# Antibody variants against a Streptomyces MafI family immunity protein

The target is a MafI family immunity protein from Streptomyces: MTHDRAALAASWKRTRTHLDSARAYFAPLPGIDLSTTTEFLDHNELGLAFDCMVHLADDLGLPLDFWRHMDRAAREMRLYSDEPHMPHREAAASCRRHLAAASERD

The starting antibody Fv, with VH and VL each numbered sequentially, is: VH: QITLKESGPTLVKPTQTLTLTCTVSGFSLTSHYMNWIRQPPGKALEWLGVIYLFGKKYYNAAFMSRLTITKDNSKNQVVLTMNNMDPVDTATYYCARFIEVGTFFVIDYWGQGTLVTVSS VL: DIQMTQSPSSLSASVGDRVTITCKASQDIEERLAWYQQKPGKAPKLLIYDATSLQTGVPDRFSGSGYGTDFTFTISSLQPEDIATYFCQQYRSFPPTFGQGTKLEIK

Predicted complex (target, then binder):
Amino acid sequence: MTHDRAALAASWKRTRTHLDSARAYFAPLPGIDLSTTTEFLDHNELGLAFDCMVHLADDLGLPLDFWRHMDRAAREMRLYSDEPHMPHREAAASCRRHLAAASERD
Amino acid sequence: QITLKESGPTLVKPTQTLTLTCTVSGFSLTSHYMNWIRQPPGKALEWLGVIYLFGKKYYNAAFMSRLTITKDNSKNQVVLTMNNMDPVDTATYYCARFIEVGTFFVIDYWGQGTLVTVSS
Amino acid sequence: DIQMTQSPSSLSASVGDRVTITCKASQDIEERLAWYQQKPGKAPKLLIYDATSLQTGVPDRFSGSGYGTDFTFTISSLQPEDIATYFCQQYRSFPPTFGQGTKLEIK
């Protein structure tokens, strides 16, 4: 079976776009250090960038659209898999919880 | 230049606690997950555990009751602590770093390893 | 845990020979396989990741192929500096698991 590397690269490009859109929500917030997140994005370590952004956002009460961008990134990266021991699974679960909570506030 | 170096005692008596320190250079512990792996003489490598960027740890189930991994980002150090050592724990111990490929982690750099012998 | 079965366990070959080493996974790991070279007394070195991708700085006489459960590592023309133990590692699922290694020697 030949797997499609071009389709994978396109998926990663869409993922980066979603993460960049989410990252913009930190810009008006004082005291947020984005240097690690930016480094991961610059090196295409998109799962690590996702993990960092979930961690940074955990207690910030960011709006629904932030979590929608994060959710779209997680879907592109297939982080909601049933596979055990996925390295990003805890961050993905946290993203789903925050998305649900933000949806209820709207 | 990326380097990883394990240090600590090379001889440990049964029931004692092993403490190994991995000192890294050429990268930041704030940007890479760190692993400990060991190889008993004549046997395959065994993964012991990983410490994530924010201090979350995962341990191999076979060792989790005896194993602690910690890190100090400012000192560039990752520390393995393994309690209640036994002669079967004699092995070369390695620290190693992950990089991400896709959403999966591959080890790209290893330390040279340090042989730890557990005997009376 | 996913078991990695590597063959052969040792191999002797002449300079210039084509060398082939195989790894078989006990379940589907897609392309999530790495190949390492370890020279005596030295740290292991990553050669190939995602089954086929060469790590930066690795000579192109090294190559990898496979997907799913059956993987092959090849040295197209053996050089004297290639004396080492070679092993595979899966990273599809935790815990990462390793082949037992292939000791490569020059005749």

Every structure and effect on binding described here is computed rather than measured.

## The heavy-chain loops

Is it true that VH T103N strengthens binding? No, predicted binding gets weaker. In the parent sequence, meaning the best design so far, VH Thr103 of CDR-H3 rests against the target's Met77 and Leu79. The more polar asparagine may suit these greasy neighbours less well, though the variant cannot be placed reliably.

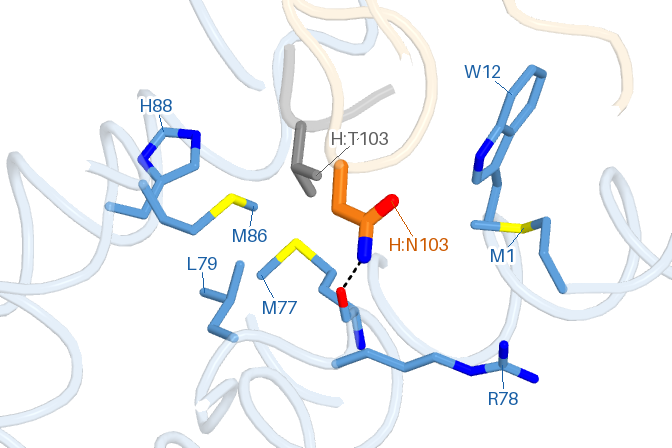
VH T103N near the target's Met77 and Leu79, with the old side chain gray, the new one orange and target residues blue. Here and below, any dashes link polar atoms that lie close in one sampled model; some don't hold up in repeat predictions, and the text doesn't count them.

How does VH F54L compare with the parent sequence? It is predicted to underperform it. VH Phe54, in CDR-H2, lies against the target's helical residues Cys52 and His55. Leucine's position is uncertain, but since it is also hydrophobic, the ring's size or flatness may be what matters.

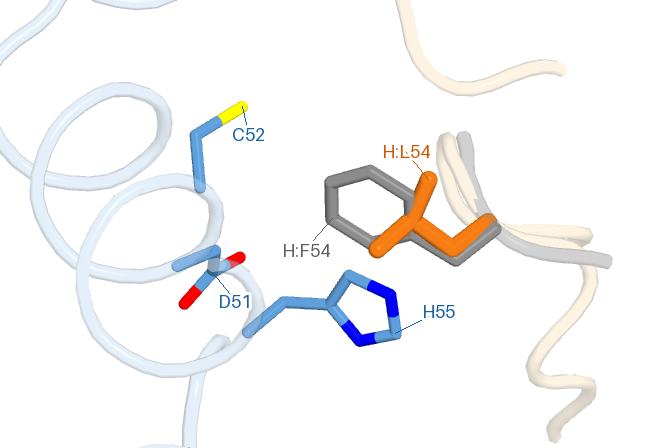
VH F54L beside the target's Asp51, Cys52 and His55.

Does VH E100Y give better affinity? No, predicted affinity is probably poorer. VH Glu100, in CDR-H3, hydrogen-bonds to the target's His88 and to the backbone of Leu46, Gly47 and Leu48. A bulky phenol seems unlikely to reproduce that network, although the variant's own contacts are unresolved.

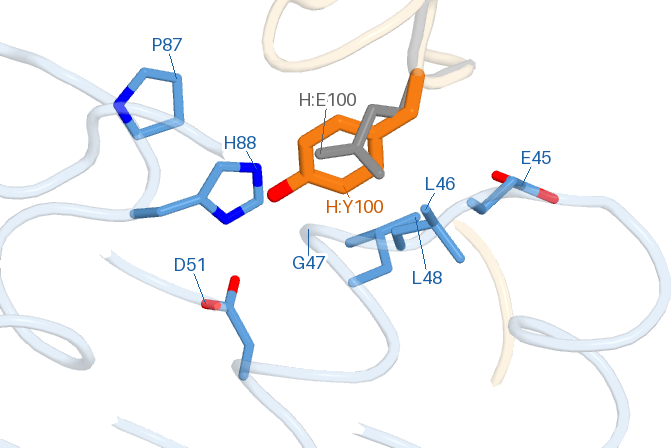
VH E100Y laid onto the parent's pose, with target residues Leu46, Gly47, Leu48 and His88.

Does VH F104S strengthen binding? No, modelled binding weakens. VH Phe104, in CDR-H3, only grazes the target's Met86, and the serine variant has no dependable bound structure. So light a contact does not explain the loss.

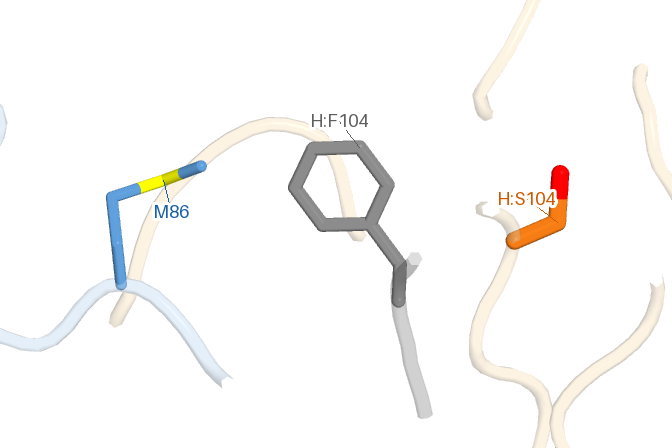
VH F104S next to the target's Met86.

## CDR-H3, CDR-L2 and CDR-H2

How do VH G102N and VL T52D together affect the binder? The variant is predicted to outperform the parent sequence by a wide margin, and both mutations carry forward. Where VH Gly102 only brushes the target's Trp12, asparagine packs against Leu8 and Trp12 and hydrogen-bonds to the latter. In CDR-L2, VL Thr52 skims the target's Arg5, and the aspartate makes no steady contact in this model.

Elsewhere, the VH Thr103 backbone gains a hydrogen bond to the target's His88 and VH Phe104 reaches its Pro87, while framework residue VL Tyr67 leaves its His3. The asparagine looks the likelier contributor, but this variant cannot separate the two mutations.

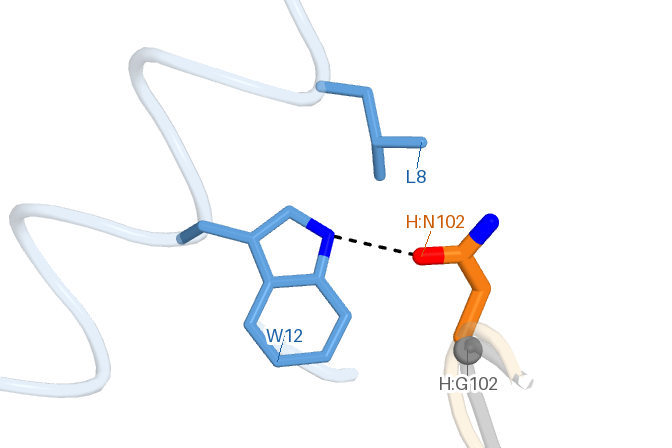
VH G102N with the target's Leu8 and Trp12.

Does VH E100I improve on the new parent's affinity? No, predicted affinity is far poorer. VH Glu100 here holds its earlier network and also contacts the target's Glu45. The variant cannot be placed with confidence, but isoleucine's side chain makes no hydrogen bonds, a plausible cause.

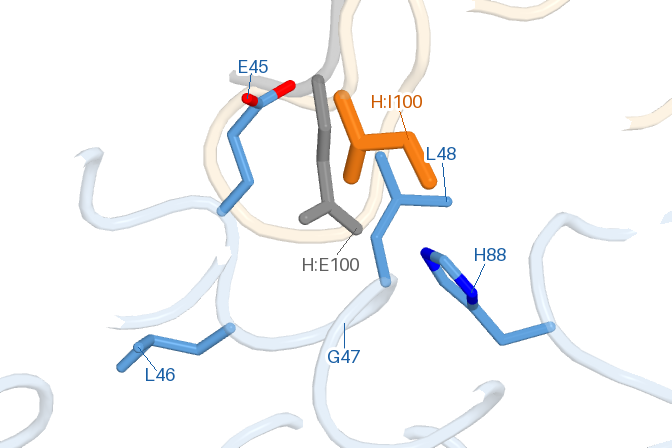
VH E100I laid onto the parent's pose, near target residues Glu45 to Leu48 and His88.

Is it true that VH F54I with VH N102D strengthens binding? No, computed binding is much weaker. In the parent, VH Phe54 meets the target's Cys52 and His55, and VH Asn102 its Leu8 and Trp12. The new contacts are uncertain. Losing the ring, putting a charge against hydrophobic side chains, or both could be responsible.

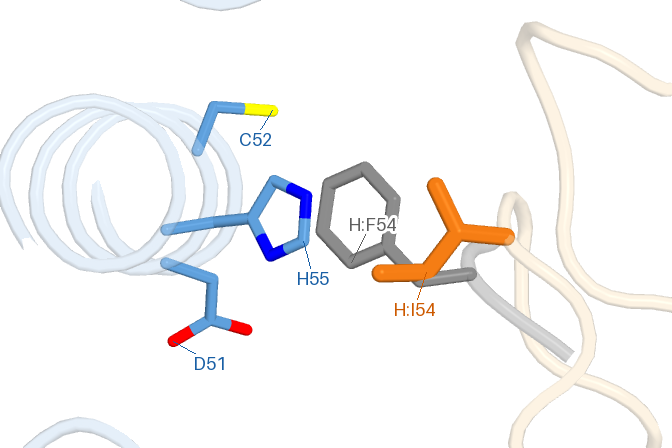
VH F54I laid onto the parent's pose, beside the target's Asp51, Cys52 and His55.

How does VH E100K fare against the parent sequence? It is predicted to fall far short. No reliable pose emerges, but lysine reverses the charge and cannot accept hydrogen bonds as glutamate does. Together with tyrosine and isoleucine, it suggests that the target's backbone from Leu46 to Leu48 prefers a carboxylate.

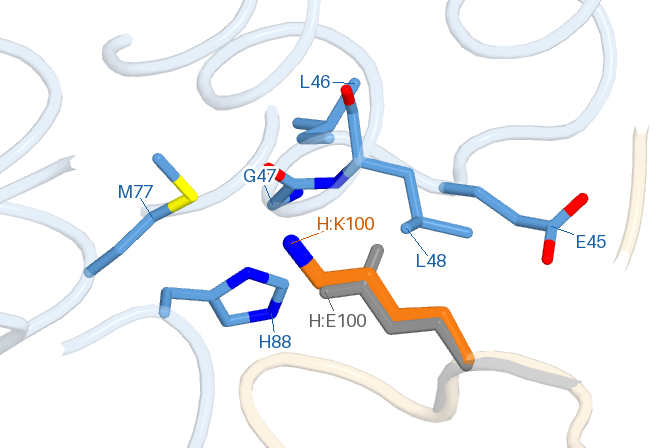
VH E100K laid onto the parent's pose, with target residues Glu45 to Leu48, Met77 and His88.

## Around the target's Met77 to Glu90

Do VH K56R and VH T103N give better affinity? No, poorer affinity is predicted. In CDR-H2, VH Arg56 keeps the lysine's salt bridge to the target's Glu90, and VH Tyr58 gains a hydrogen bond to its His85. VH Asn103 still touches the target's Met77 but loses Leu79 and the backbone hydrogen bond to His88. T103N is the likelier cause, since it also hurts the starting design on its own.

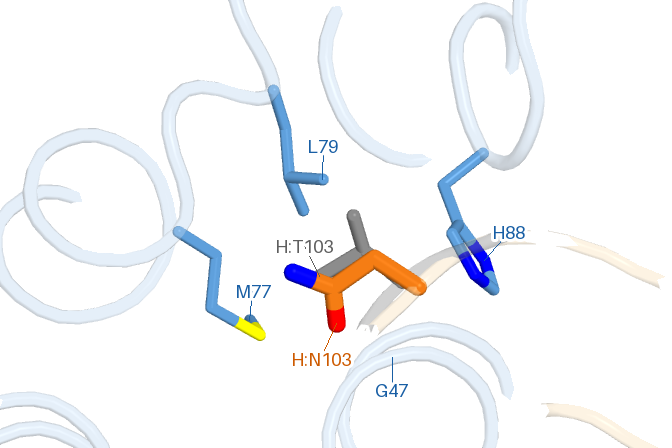
VH T103N among the target's Gly47, Met77, Leu79 and His88.

Does VH T103S strengthen binding? No, predicted binding gets far weaker. Serine keeps the hydroxyl but hardly reaches the target's Met77 and Leu79, and the backbone bond to its His88 disappears. VH Glu100 also loses its bond to the target's Leu46, while VL Ser53 gains one to Arg5. Threonine's methyl group apparently helps seat the loop.

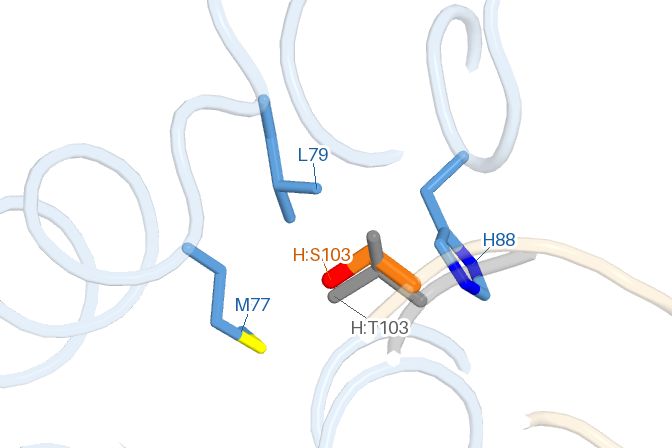
VH T103S with the target's Met77, Leu79 and His88.

How does VH F105V affect the binder? It is expected to underperform the parent sequence. VH Phe105, in CDR-H3, spans the target's Leu48, Pro87 and His88, whereas valine reaches only Pro87. That proline gains VH Tyr52 as a neighbour and loses VH Phe104. Valine seems too short to bridge the target's helix and loop.

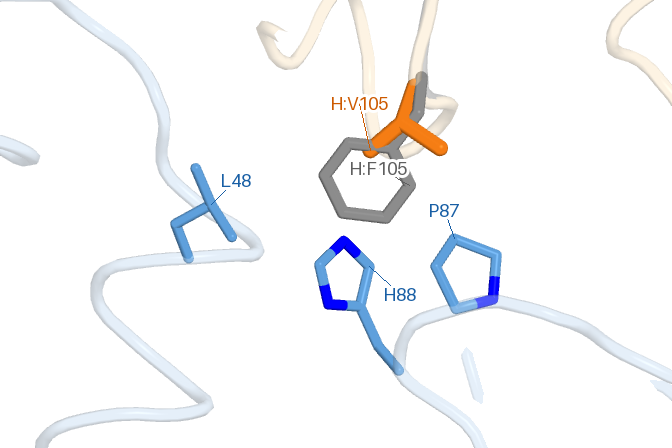
VH F105V beside the target's Leu48, Pro87 and His88.

Does VH F105E give better affinity? No, modelled affinity is far poorer. Glutamate likewise keeps only the target's Pro87, and nearby contacts suffer too. VH Glu100 and VH Thr103 lose their hydrogen bonds to the target's Leu46 and His88 respectively, and VH Phe104 leaves Pro87. A charge in this largely nonpolar spot may add to the cost of losing the ring.

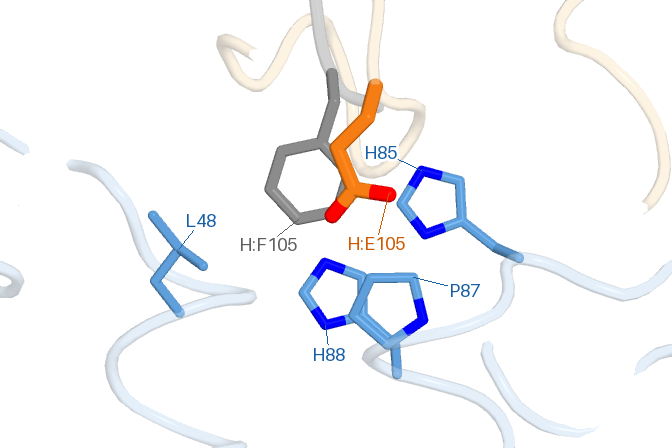
VH F105E near the target's Leu48, His85, Pro87 and His88.

Is it true that VH F54D with VH F104W strengthens binding? No, it is predicted to weaken greatly. The parent sets VH Phe54 against the target's Cys52 and His55, and VH Phe104 against its Met86 and Pro87. Aspartate removes a ring and tryptophan may crowd the loop, but without a trustworthy structure or separate variants, their shares are unknown.

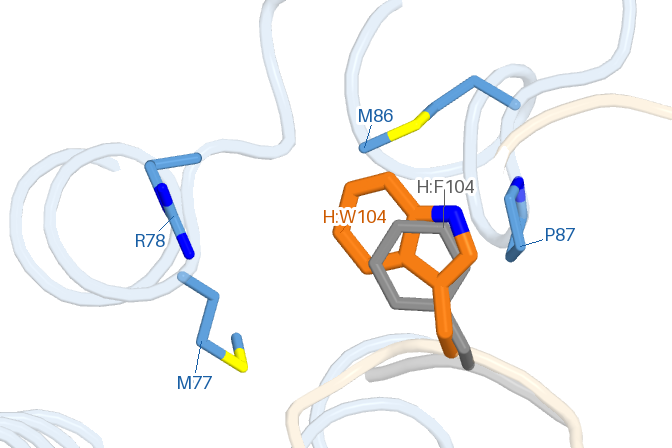
VH F104W with the target's Met77, Arg78, Met86 and Pro87.

How does VL F94L compare with the parent sequence? It is predicted to outperform it, and the mutation carries forward. At this CDR-L3 position, leucine leans on the target's His85 just as phenylalanine does, while VH Glu100 loses its hydrogen bond to the target's Leu46. The smaller side chain may fit more comfortably, but the contacts do not explain the gain.

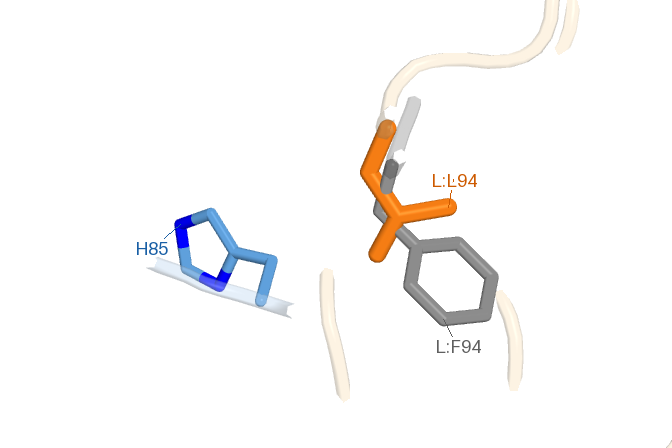
VL F94L next to the target's His85.

Do VH F104Y and VH F105H improve on this parent's affinity? No, computed affinity is far poorer. VH Tyr104 keeps the target's Pro87 but loses Met86. VH His105 loses Pro87 and only brushes Leu48 and His88, although VH Glu100 regains its bond to the target's Leu46. Both new rings are more polar, which may suit this surface badly, but neither mutation is tested alone.

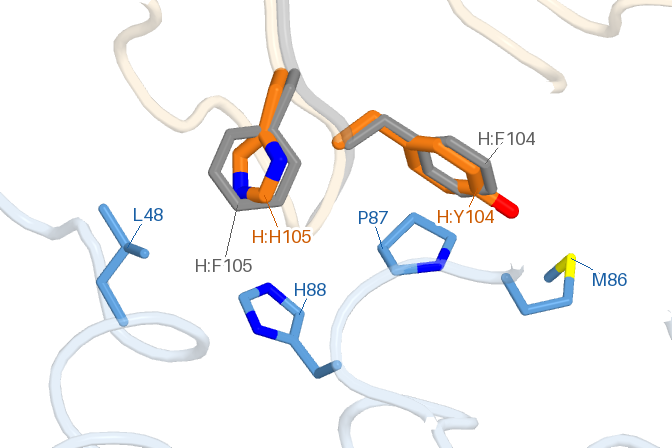
VH F104Y and VH F105H with the target's Leu48, Met86, Pro87 and His88.

## Along the target's helices

Do VH F54E and VH N102W strengthen binding? No, predicted binding is much weaker. In this parent, VH Phe54 touches the target's His55, and VH Asn102 fits against its Leu8 and Trp12. How the variant sits is unclear. A charge replacing the ring, or a large indole replacing the small amide, could each disrupt the fit.

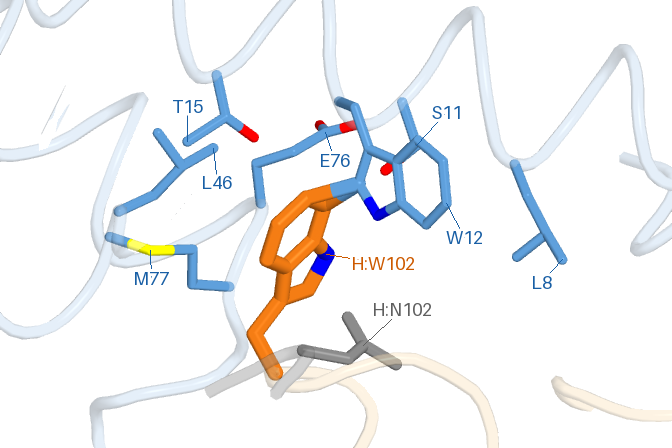
VH N102W among target residues including Leu8, Trp12, Leu46 and Met77.

How does VH S31M affect the binder? It is predicted to roughly match the parent sequence, so serine stays. In CDR-H1, VH Ser31 touches the target's Phe40, and methionine adds Thr36 and Glu39. VH Glu100 recovers its bond to the target's Leu46, while VL Tyr67 loses contact with its Met1. The cost of ordering a flexible side chain may offset the extra packing.

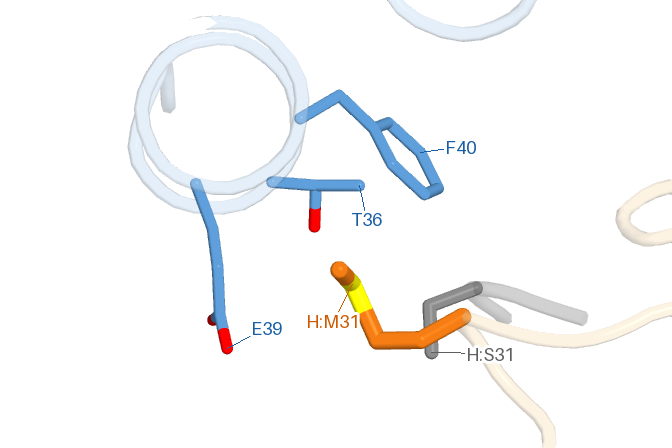
VH S31M beside the target's Thr36, Glu39 and Phe40.

Does VH N102T give better affinity? No, far poorer affinity is predicted. Threonine still lies against the target's Leu8 and Trp12 but lacks asparagine's hydrogen bond to Trp12. The return of the bond between VH Glu100 and the target's Leu46 does not compensate. This single mutation suggests that the amide's reach and geometry matter beyond packing alone.

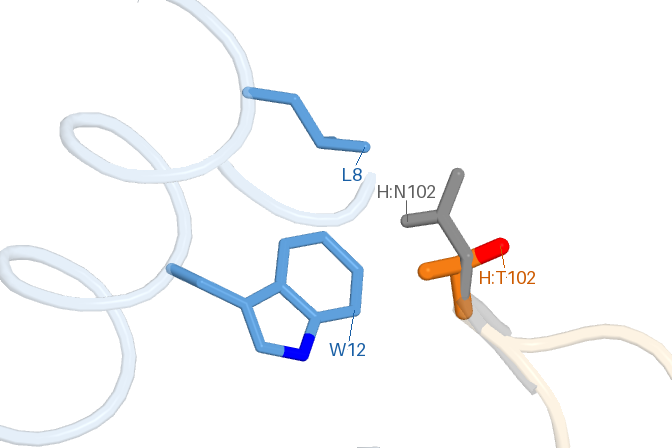
VH N102T with the target's Leu8 and Trp12.

## The whole interface

The best design carries VH G102N, VL T52D and VL F94L, and is predicted to bind far better than the start, with a confidently modelled interface: VH: QITLKESGPTLVKPTQTLTLTCTVSGFSLTSHYMNWIRQPPGKALEWLGVIYLFGKKYYNAAFMSRLTITKDNSKNQVVLTMNNMDPVDTATYYCARFIEVNTFFVIDYWGQGTLVTVSS VL: DIQMTQSPSSLSASVGDRVTITCKASQDIEERLAWYQQKPGKAPKLLIYDADSLQTGVPDRFSGSGYGTDFTFTISSLQPEDIATYFCQQYRSLPPTFGQGTKLEIK

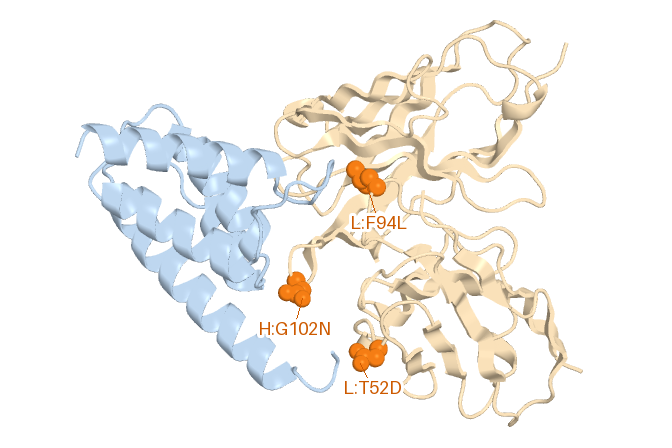
The final complex, with the target pale blue, the binder pale orange and side chains that differ from the start as orange spheres.

What does this target want from a binder? The predictions favor a CDR-H3 that combines precise hydrogen bonds with hydrophobic packing. VH Glu100 offers a carboxylate to the target's backbone at Gly47 and Leu48 and to His88, and VH Asn102 offers a small amide to its Trp12. VH Thr103 supplies compact packing against the target's Met77 and Leu79, while VH Phe104 and VH Phe105 together cover its Leu48 and Met86 to His88 with nonpolar rings.

Around that core, the predictions favor an aromatic VH Phe54 against the target's His55, and leucine over phenylalanine at VL position 94. The final model also has salt bridges from VH Lys56, VL Arg92 and VL Asp52 to the target's Glu90, Glu83 and Arg5 respectively, though no variant isolates their value.

The predictions argue against replacing VH Glu100, shrinking or charging these heavy-chain phenylalanines, and making even conservative swaps at VH positions 102 and 103. Added contact alone, as at VH position 31, need not improve predicted binding.